Fitting an antibody to a rhodanese-like domain

A methionine at the start of a short helix sits in the middle of this site, with three antibody side chains gathered against it. It belongs to a rhodanese-like domain-containing protein from Gammaproteobacteria. Every structure and binding effect here is a model prediction, and none is an experimental finding.

The target: MQEKTPLEIKEMMASNPILKIVDVREQWEFDKCHIANSKHIPMGKIPDSIDYFEGSSEYVIVCHHGIRSRTVALYLEQNGVNNLYNLTGGLEKWSDDVDPDMEKYR

The starting antibody Fv: VH: QVQLQQPGTELVNPGASLKMSCKTSGYTFTRYSMHWVKQTPGQGLEWIGAIYPLDRETSYSQKFKGKATLTTDTSSSTAYMQLSSLTSEDSAVYYCARGFFLALDYWGQGTSVTVSS VL: QIVLTQSPSSLAVSVGEKVTLSCKSSQSLLYSEYANKYRAWYQQKSGRSPKLLLHWVSYRFSGVPDRFTGSGSGTDFTLTISSVKAEDLAVYYCQQRNFELATFGGGTKLEIK

Here is the predicted structure of the unmutated complex.
């Protein structure tokens, strides 16, 4: 699993057609804002969702500050999932560096 | 093999501060949170707080805000907890424990702190 | 503040008996439909550090014998030992956690007759 900055992930989204964004925040957080075309799998559902990651895609795990998503990525890696990235700084940093129009919350 | 090494005992004077260590090996230090837990005889386990080394984020139990300060040294893969203004009520065993997916999977052997009267 | 109440505070049983330890939280974590699944159990033998037994309510940690099982929902959670062995003499702690905070129960001391 690799840490990637918002600008690095933005570049990867433009060049990697098999890159998928997985948002592990709560439903209310996802409804408030999210990266377009993100798959929403709340952190607490991840243990029951390993099958989603069995493909040949590459996955960016995302949360608000990059901490919950790192925990999820490590869990997935220990369960045999490869090709994982963590969005460093989460959507808070994403809204600062990539999408200034994204609605911010606490 | 994951290991968390703590000093066995610390004897300190009332009113002093104490900084105790938790030296880690066998895993990537910055990937995991580090937690600290107090155990007094007969009172069980109390969660003190956690630190996330890569993000430099901390979280504290309300009871320990102002009492405990958590830091890390990533170059030596070591976590630290400083306790301030020590009293006899701070005499306890203090554990460090690694966070993994909302559980504490590996624990240090504990540091027994005695605050002399 | 979430308070975890474990019962009984202590019990003594014979080898081979089934035991059930209770952990009740003072309130449900209703902000997430999965928050009530962030429950763990720890075993602490005298003079030793705690060891993780179960996490996410019922998932056994690596190397934990299958006689240890967990269940529960809402505010009520249990640890069951289906056939107690002499080596199970310990204090058992439940834990409830969200990502920012954690709370332990007061513990249950299991003694072997």
């Amino acid at each position: 699993m690799q840490e990637k900055t918002p600008l690095e992930i933005k570049e990867m989204m433009a060049s990697n057609p098999i890159l998928k964004i997985v948002d592990v925040r709560e439903q209310w957080e996802f409804d408030k804002c999210h990266i377009a075309n993100s798959k929403h799998i709340p952190m607490g559902k991840i243990p029951d969702s390993i099958d989603y990651f069995e493909g040949s895609s590459e996955y960016v795990i995302v949360c608000h500050h990059g901490i919950r998503s790192r925990t999820v990525a490590l869990y997935l890696e220990q369960n045999g999932v490869n090709n994982l990235y963590n969005l460093t700084g989460g959507l808070e940093k994403w809204s600062d560096d990539v999408d200034p129009d994204m609605e911010k919350y606490r | 093999q994951v290991q968390l090494q703590q000093p066995g005992t610390e004897l300190v004077n009332p009113g002093a501060s104490l900084k105790m260590s938790c030296k880690t090996s066998g895993y990537t230090f910055t990937r995991y949170s580090m937690h600290w837990v107090k155990q007094t005889p007969g009172q069980g386990l109390e969660w003190i707080g956690a630190i996330y080394p890569l993000d430099r984020e901390t979280s504290y139990s309300q009871k320990f805000k102002g009492k405990a300060t958590l830091t890390t040294d990533t170059s030596s893969s070591t976590a630290y907890m400083q306790l301030s203004s020590l009293t006899s009520e701070d005499s306890a065993v203090y554990y460090c424990a690694r966070g993994f997916f909302l559980a504490l999977d590996y624990w240090g052997q504990g540091t027994s702190v005695t605050v002399s009267s | 503040q979430i308070v975890l109440t474990q019962s009984p505070s202590s019990l003594a049983v014979s080898v081979g008996e089934k035991v059930t330890l209770s952990c009740k939280s003072s309130q449900s974590l209703l902000y997430s439909e999965y928050a009530n699944k962030y429950r763990a159990w720890y075993q602490q033998k005298s003079g030793r550090s705690p060891k993780l037994l179960l996490h996410w309510v019922s998932y056994r940690f690596s190397g934990v014998p299958d006689r240890f099982t967990g269940s529960g929902s809402g505010t009520d959670f249990t640890l069951t030992i289906s056939s107690v062995k002499a080596e199970d003499l310990a204090v058992y702690y439940c834990q409830q956690r969200n990502f920012e905070l954690a709370t332990f129960g007061g513990g249950t001391k299991l003694e072997i007759k």

Numbering runs sequentially along each chain. Each candidate is built on the best design so far, called the template, and compared with it.

Heavy-chain Y52 rests against target I67. Does Y52L retain, exceed or fall short of the template's predicted binding? It falls far short, and no reliable pose emerges. Leucine is still hydrophobic, so the ring's reach and flat face may be what matter.

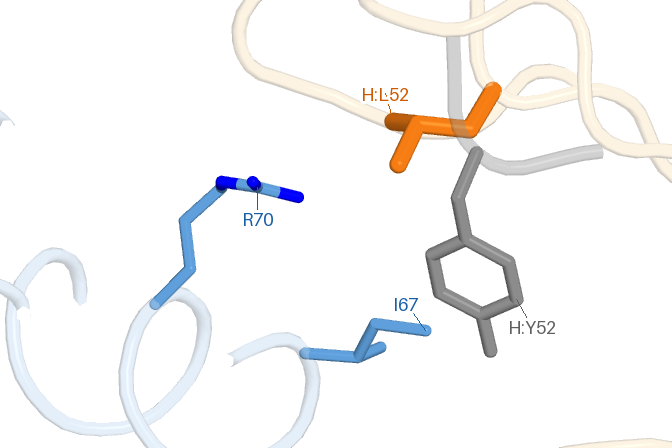
Heavy-chain Y52L near target I67 and R70, with the old side chain gray, the new one orange and target residues blue. The close-ups each come from a single predicted structure, whose polar contacts are dashed; the text goes by what most predictions agree on, which may be fewer bonds.

Heavy-chain R31 touches target L74, forms a salt bridge with E77 and hydrogen-bonds to the M1 backbone. Which is predicted to bind more tightly, R31E or the template? Neither; they look equivalent. Glutamate keeps only the L74 contact, suggesting that the two polar links add little.

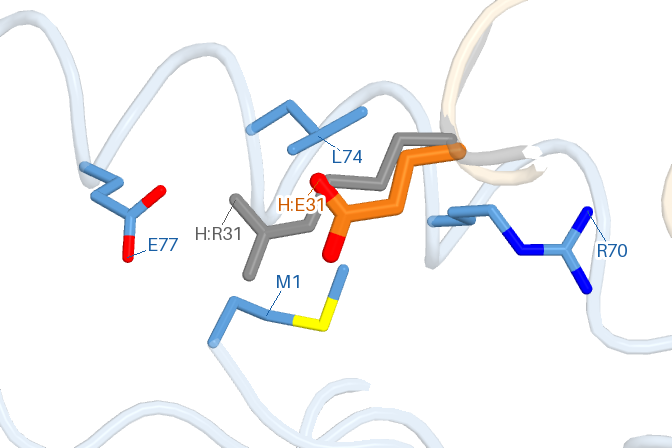
Heavy-chain R31E with target M1, R70, L74 and E77.

Heavy-chain F100 lies across target L74, Y75 and Q78. Is F100V a predicted improvement or regression? A large regression, with no dependable pose. Valine is probably too short to cover this stretch of helix.

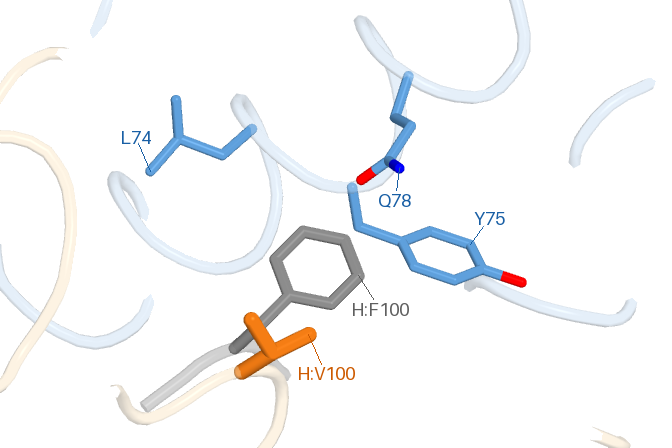
Heavy-chain F100V, overlaid on the template's pose, with target L74, Y75 and Q78.

Heavy-chain Y32 also leans on target L74. Is Y32L a good or bad idea for binding? A bad one: predicted binding drops sharply and the placement becomes uncertain. One lost contact hardly explains so much, so the ring may also support the neighboring loops.

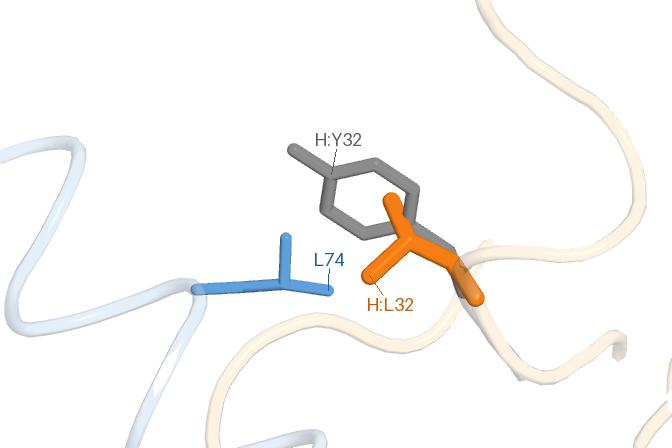
Heavy-chain Y32L beside target L74.

Heavy-chain L54 meets target E3 and R70, and F100 covers the L74 patch. Light-chain S32 hydrogen-bonds to target E26, while F99 touches M43, I67, R68 and T71. Suppose heavy-chain L54P/F100S and light-chain S32T/F99L were present: would predicted binding be poorer? Yes, far poorer, without a trustworthy pose. Losing the F100 ring is a plausible cause, but the four swaps cannot be separated.

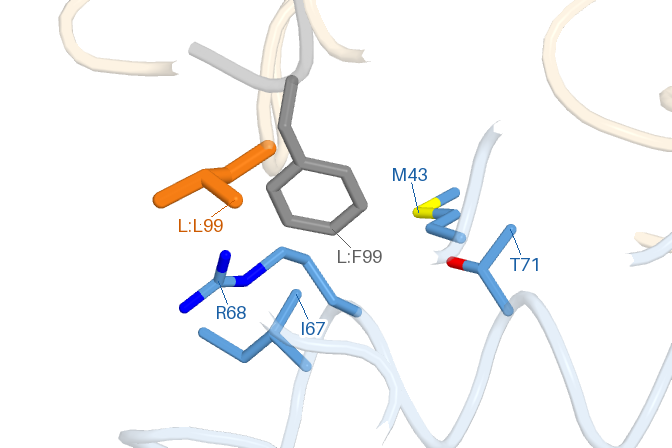
Light-chain F99L with target M43, I67, R68 and T71.

Light-chain Y59 hydrogen-bonds to target D48. Does Y59R match, beat or trail the template's predicted binding? It beats it and becomes the template. Arginine forms a salt bridge with D48, lies against P47 and hydrogen-bonds to that proline's backbone. A long, positive side chain seems well suited to this acidic loop.

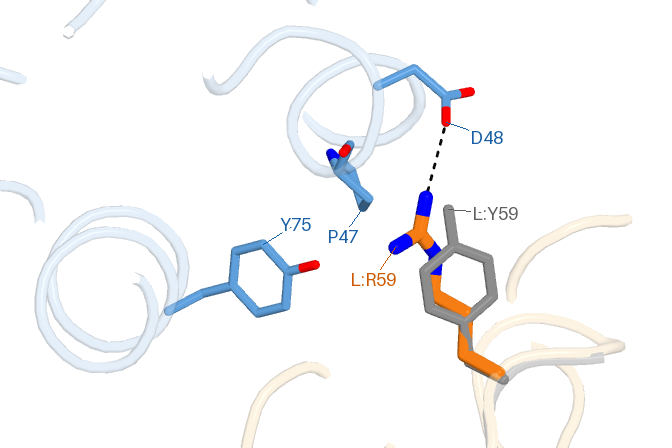
Light-chain Y59R with target P47, D48 and Y75.

Heavy-chain R31 reaches target M1, L74 and E77, while light-chain R97 has no consistent target contact. With heavy-chain R31K and light-chain R97Q, is the candidate or the template predicted to bind more tightly? They come out about level, so the template stays. K31 holds only L74, and Q97 makes no lasting contact. Target T71 gains a hydrogen bond from the heavy-chain F101 backbone and a contact with light-chain F99, to no clear net benefit.

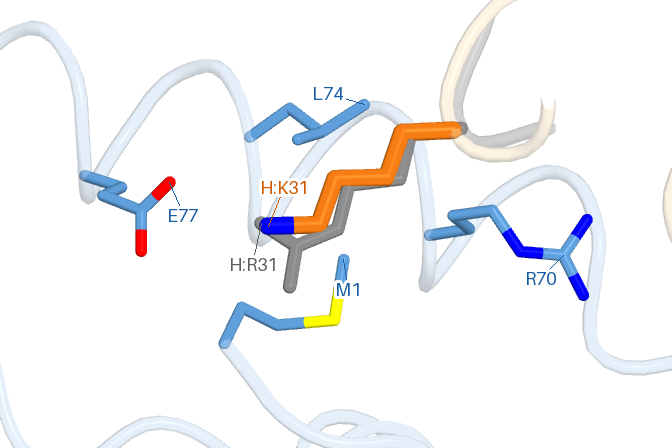
Heavy-chain R31K with target M1, R70, L74 and E77.

Heavy-chain D55 touches target I67 and forms a salt bridge with R70, and R31 still reaches M1, L74 and E77. Is heavy-chain R31K/D55E a step forward or back in predicted binding? Forward, and both swaps enter the template. K31 keeps only L74, E55 preserves both of the aspartate's contacts, and the F101 backbone bond to target T71 appears again. Glutamate's extra length may ease the salt bridge, though D55E is never tested alone.

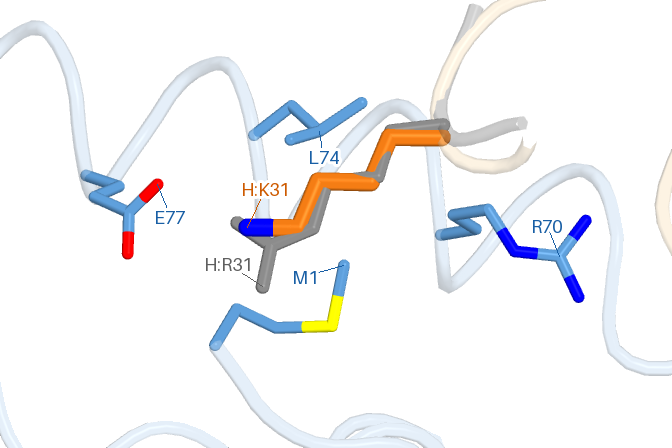
Heavy-chain R31K beside target M1, R70, L74 and E77.

Heavy-chain Y32 and F100 share target L74, with F100 extending to Y75 and Q78. Light-chain Y31 grazes target E26 and W28, and W56 covers G44 and P47. Would heavy-chain Y32F/F100R with light-chain Y31N/W56N help or hurt? It hurts predicted binding badly, leaving no convincing pose. Three rings give way to polar groups, which probably strips away packing, but no single swap can be blamed.

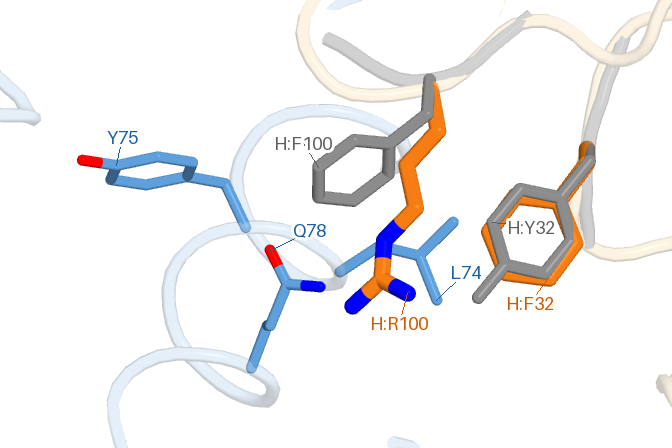
Heavy-chain F100R and Y32F, overlaid on the template's pose, with target L74, Y75 and Q78.

Heavy-chain E55 touches target I67 and pairs with R70, while F100 spans L74, Y75 and Q78. Would heavy-chain E55Q/F100S make a poorer binder? Yes, a much poorer one in the prediction. Q55 loses the salt bridge, though it still touches R70 and hydrogen-bonds to E3. S100 only brushes Q78. Heavy-chain K31 and Y32 slide from L74 toward E77 and Q78, and Y52 leaves I67. The new polar contacts apparently cannot replace the lost packing and charge pair.

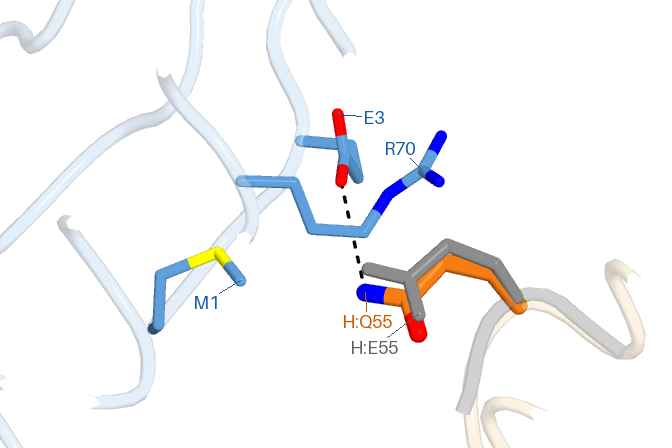
Heavy-chain E55Q with target M1, E3 and R70, the template overlaid on the candidate's pose.

Light-chain F99 now sits against target M43 and R68. Does F99N keep, raise or lower predicted binding? It lowers it. Asparagine retains R68 but loses M43, and the heavy-chain F101 backbone bond to target T71 disappears. A small amide is probably a poor partner for the nonpolar methionine.

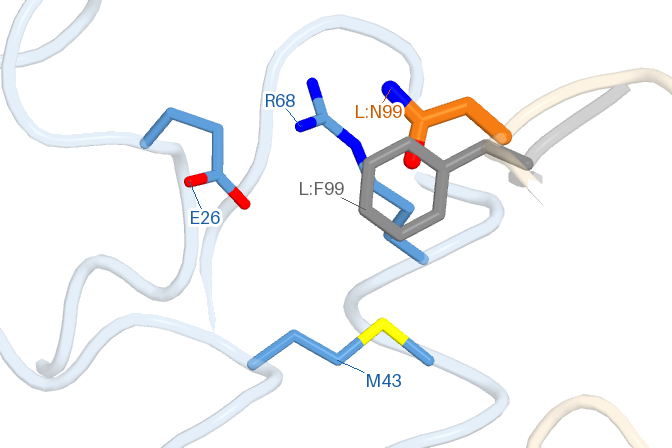
Light-chain F99N with target E26, M43 and R68.

Heavy-chain F101 nestles among target M43, P47, T71, V72 and Y75, its backbone bonded to T71. Which has the stronger predicted binding, F101M or the template? The template, by a wide margin. Methionine still reaches M43, T71 and Y75 but loses P47, V72 and the hydrogen bond. A slim, flexible chain seems unable to fill the ring's space.

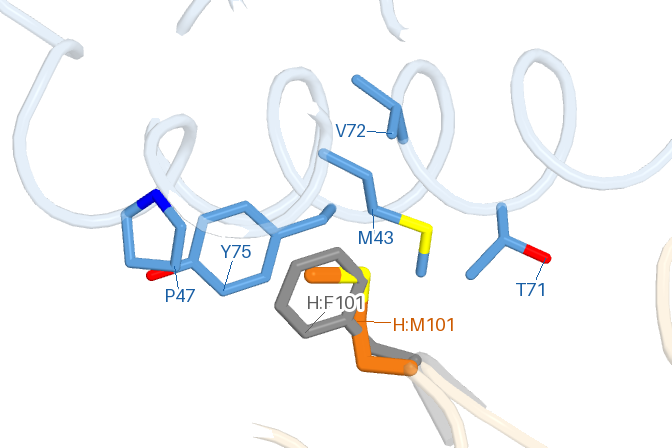
Heavy-chain F101M with target M43, P47, T71, V72 and Y75.

Heavy-chain Y52 and E57 touch target I67, and L54 meets E3 and R70. Light-chain F99 contacts target M43 and R68. Is heavy-chain Y52W/L54R/E57K with light-chain F99Y a predicted improvement or regression? An improvement, and all four swaps carry forward. W52 stays on I67, while K57 scarcely reaches it. R54 keeps E3 and R70, despite sharing a positive charge with the latter. Light-chain Y99 preserves the ring's contacts and adds a hydrogen bond to target E26, and heavy-chain F101 now reaches target I46. Keeping both rings while adding a bond may help, but the credit belongs to the group.

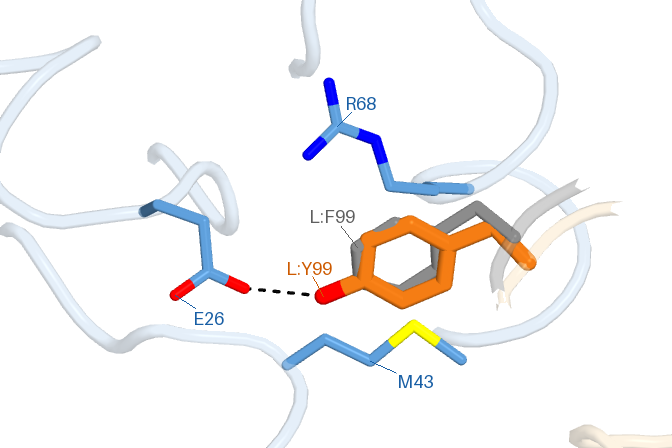
Light-chain F99Y with target E26, M43 and R68.

Heavy-chain Y32 rests on target L74, and E55 contacts I67 and pairs with R70. Is heavy-chain Y32M/E55V a good move or a bad one? A bad one, with a steep fall in predicted binding. The antibody adopts a different pose, putting M32 on target P47 and V55 on N79. The ring and the salt bridge may both help hold the original orientation.

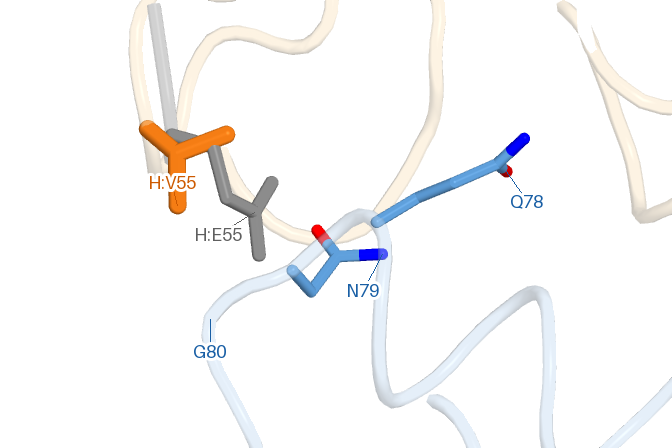
Heavy-chain E55V with target Q78, N79 and G80, the template overlaid on the candidate's pose.

Heavy-chain F101 contacts target M43, I46, P47, T71, V72 and Y75, while light-chain Y31 has no stable target contact. Would heavy-chain F101I with light-chain Y31G weaken predicted binding? Yes, greatly. I101 keeps only Y75, and G31 makes no steady contact. The emptied pocket is the likelier cause, in line with F101M, although glycine could also loosen its own loop.

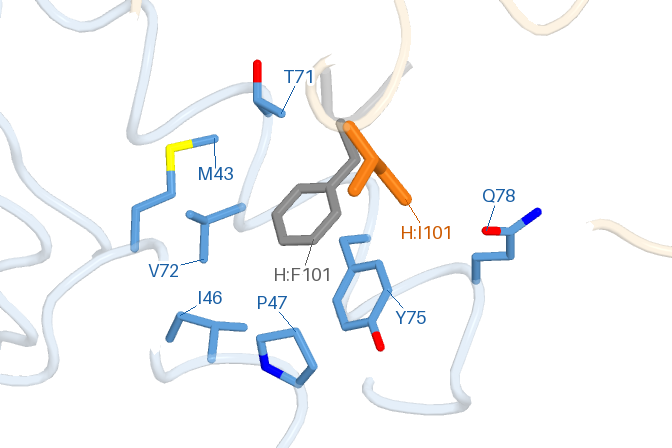
Heavy-chain F101I with target M43, I46, P47, T71, V72, Y75 and Q78.

The best design overall combines heavy-chain R31K/Y52W/L54R/D55E/E57K with light-chain Y59R/F99Y. It is predicted to bind far better than the start, with a confidently modelled interface.

Its sequence: VH: QVQLQQPGTELVNPGASLKMSCKTSGYTFTKYSMHWVKQTPGQGLEWIGAIWPRERKTSYSQKFKGKATLTTDTSSSTAYMQLSSLTSEDSAVYYCARGFFLALDYWGQGTSVTVSS VL: QIVLTQSPSSLAVSVGEKVTLSCKSSQSLLYSEYANKYRAWYQQKSGRSPKLLLHWVSRRFSGVPDRFTGSGSGTDFTLTISSVKAEDLAVYYCQQRNYELATFGGGTKLEIK

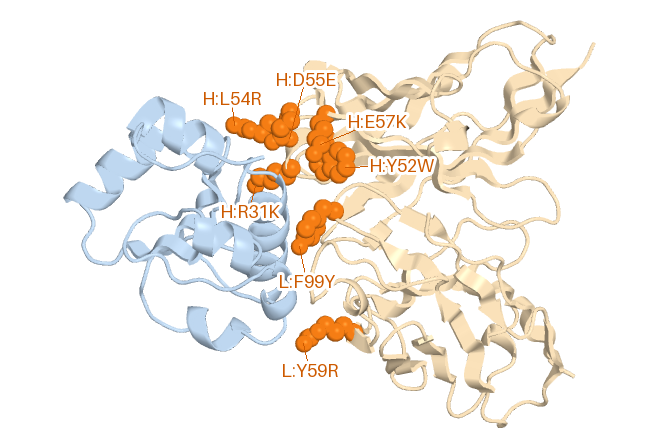
The final complex, with the target pale blue, the antibody pale orange and side chains that differ from the start as orange spheres.

Against this target, the predictions favor a core of aromatic rings. Heavy-chain F101 fills the pocket between target M43 and Y75, F100 and Y32 cover L74, and tyrosine or tryptophan at heavy-chain 52 meets I67. Light-chain 99 favors a ring against target M43 and R68, with tyrosine also reaching E26. Around that core, the models favor arginine at light-chain 59 for target D48 and an acid at heavy-chain 55 for target R70, while heavy-chain 31 tolerates either charge. They argue against trading the core rings for aliphatic or small polar side chains, even when the replacement is just as hydrophobic.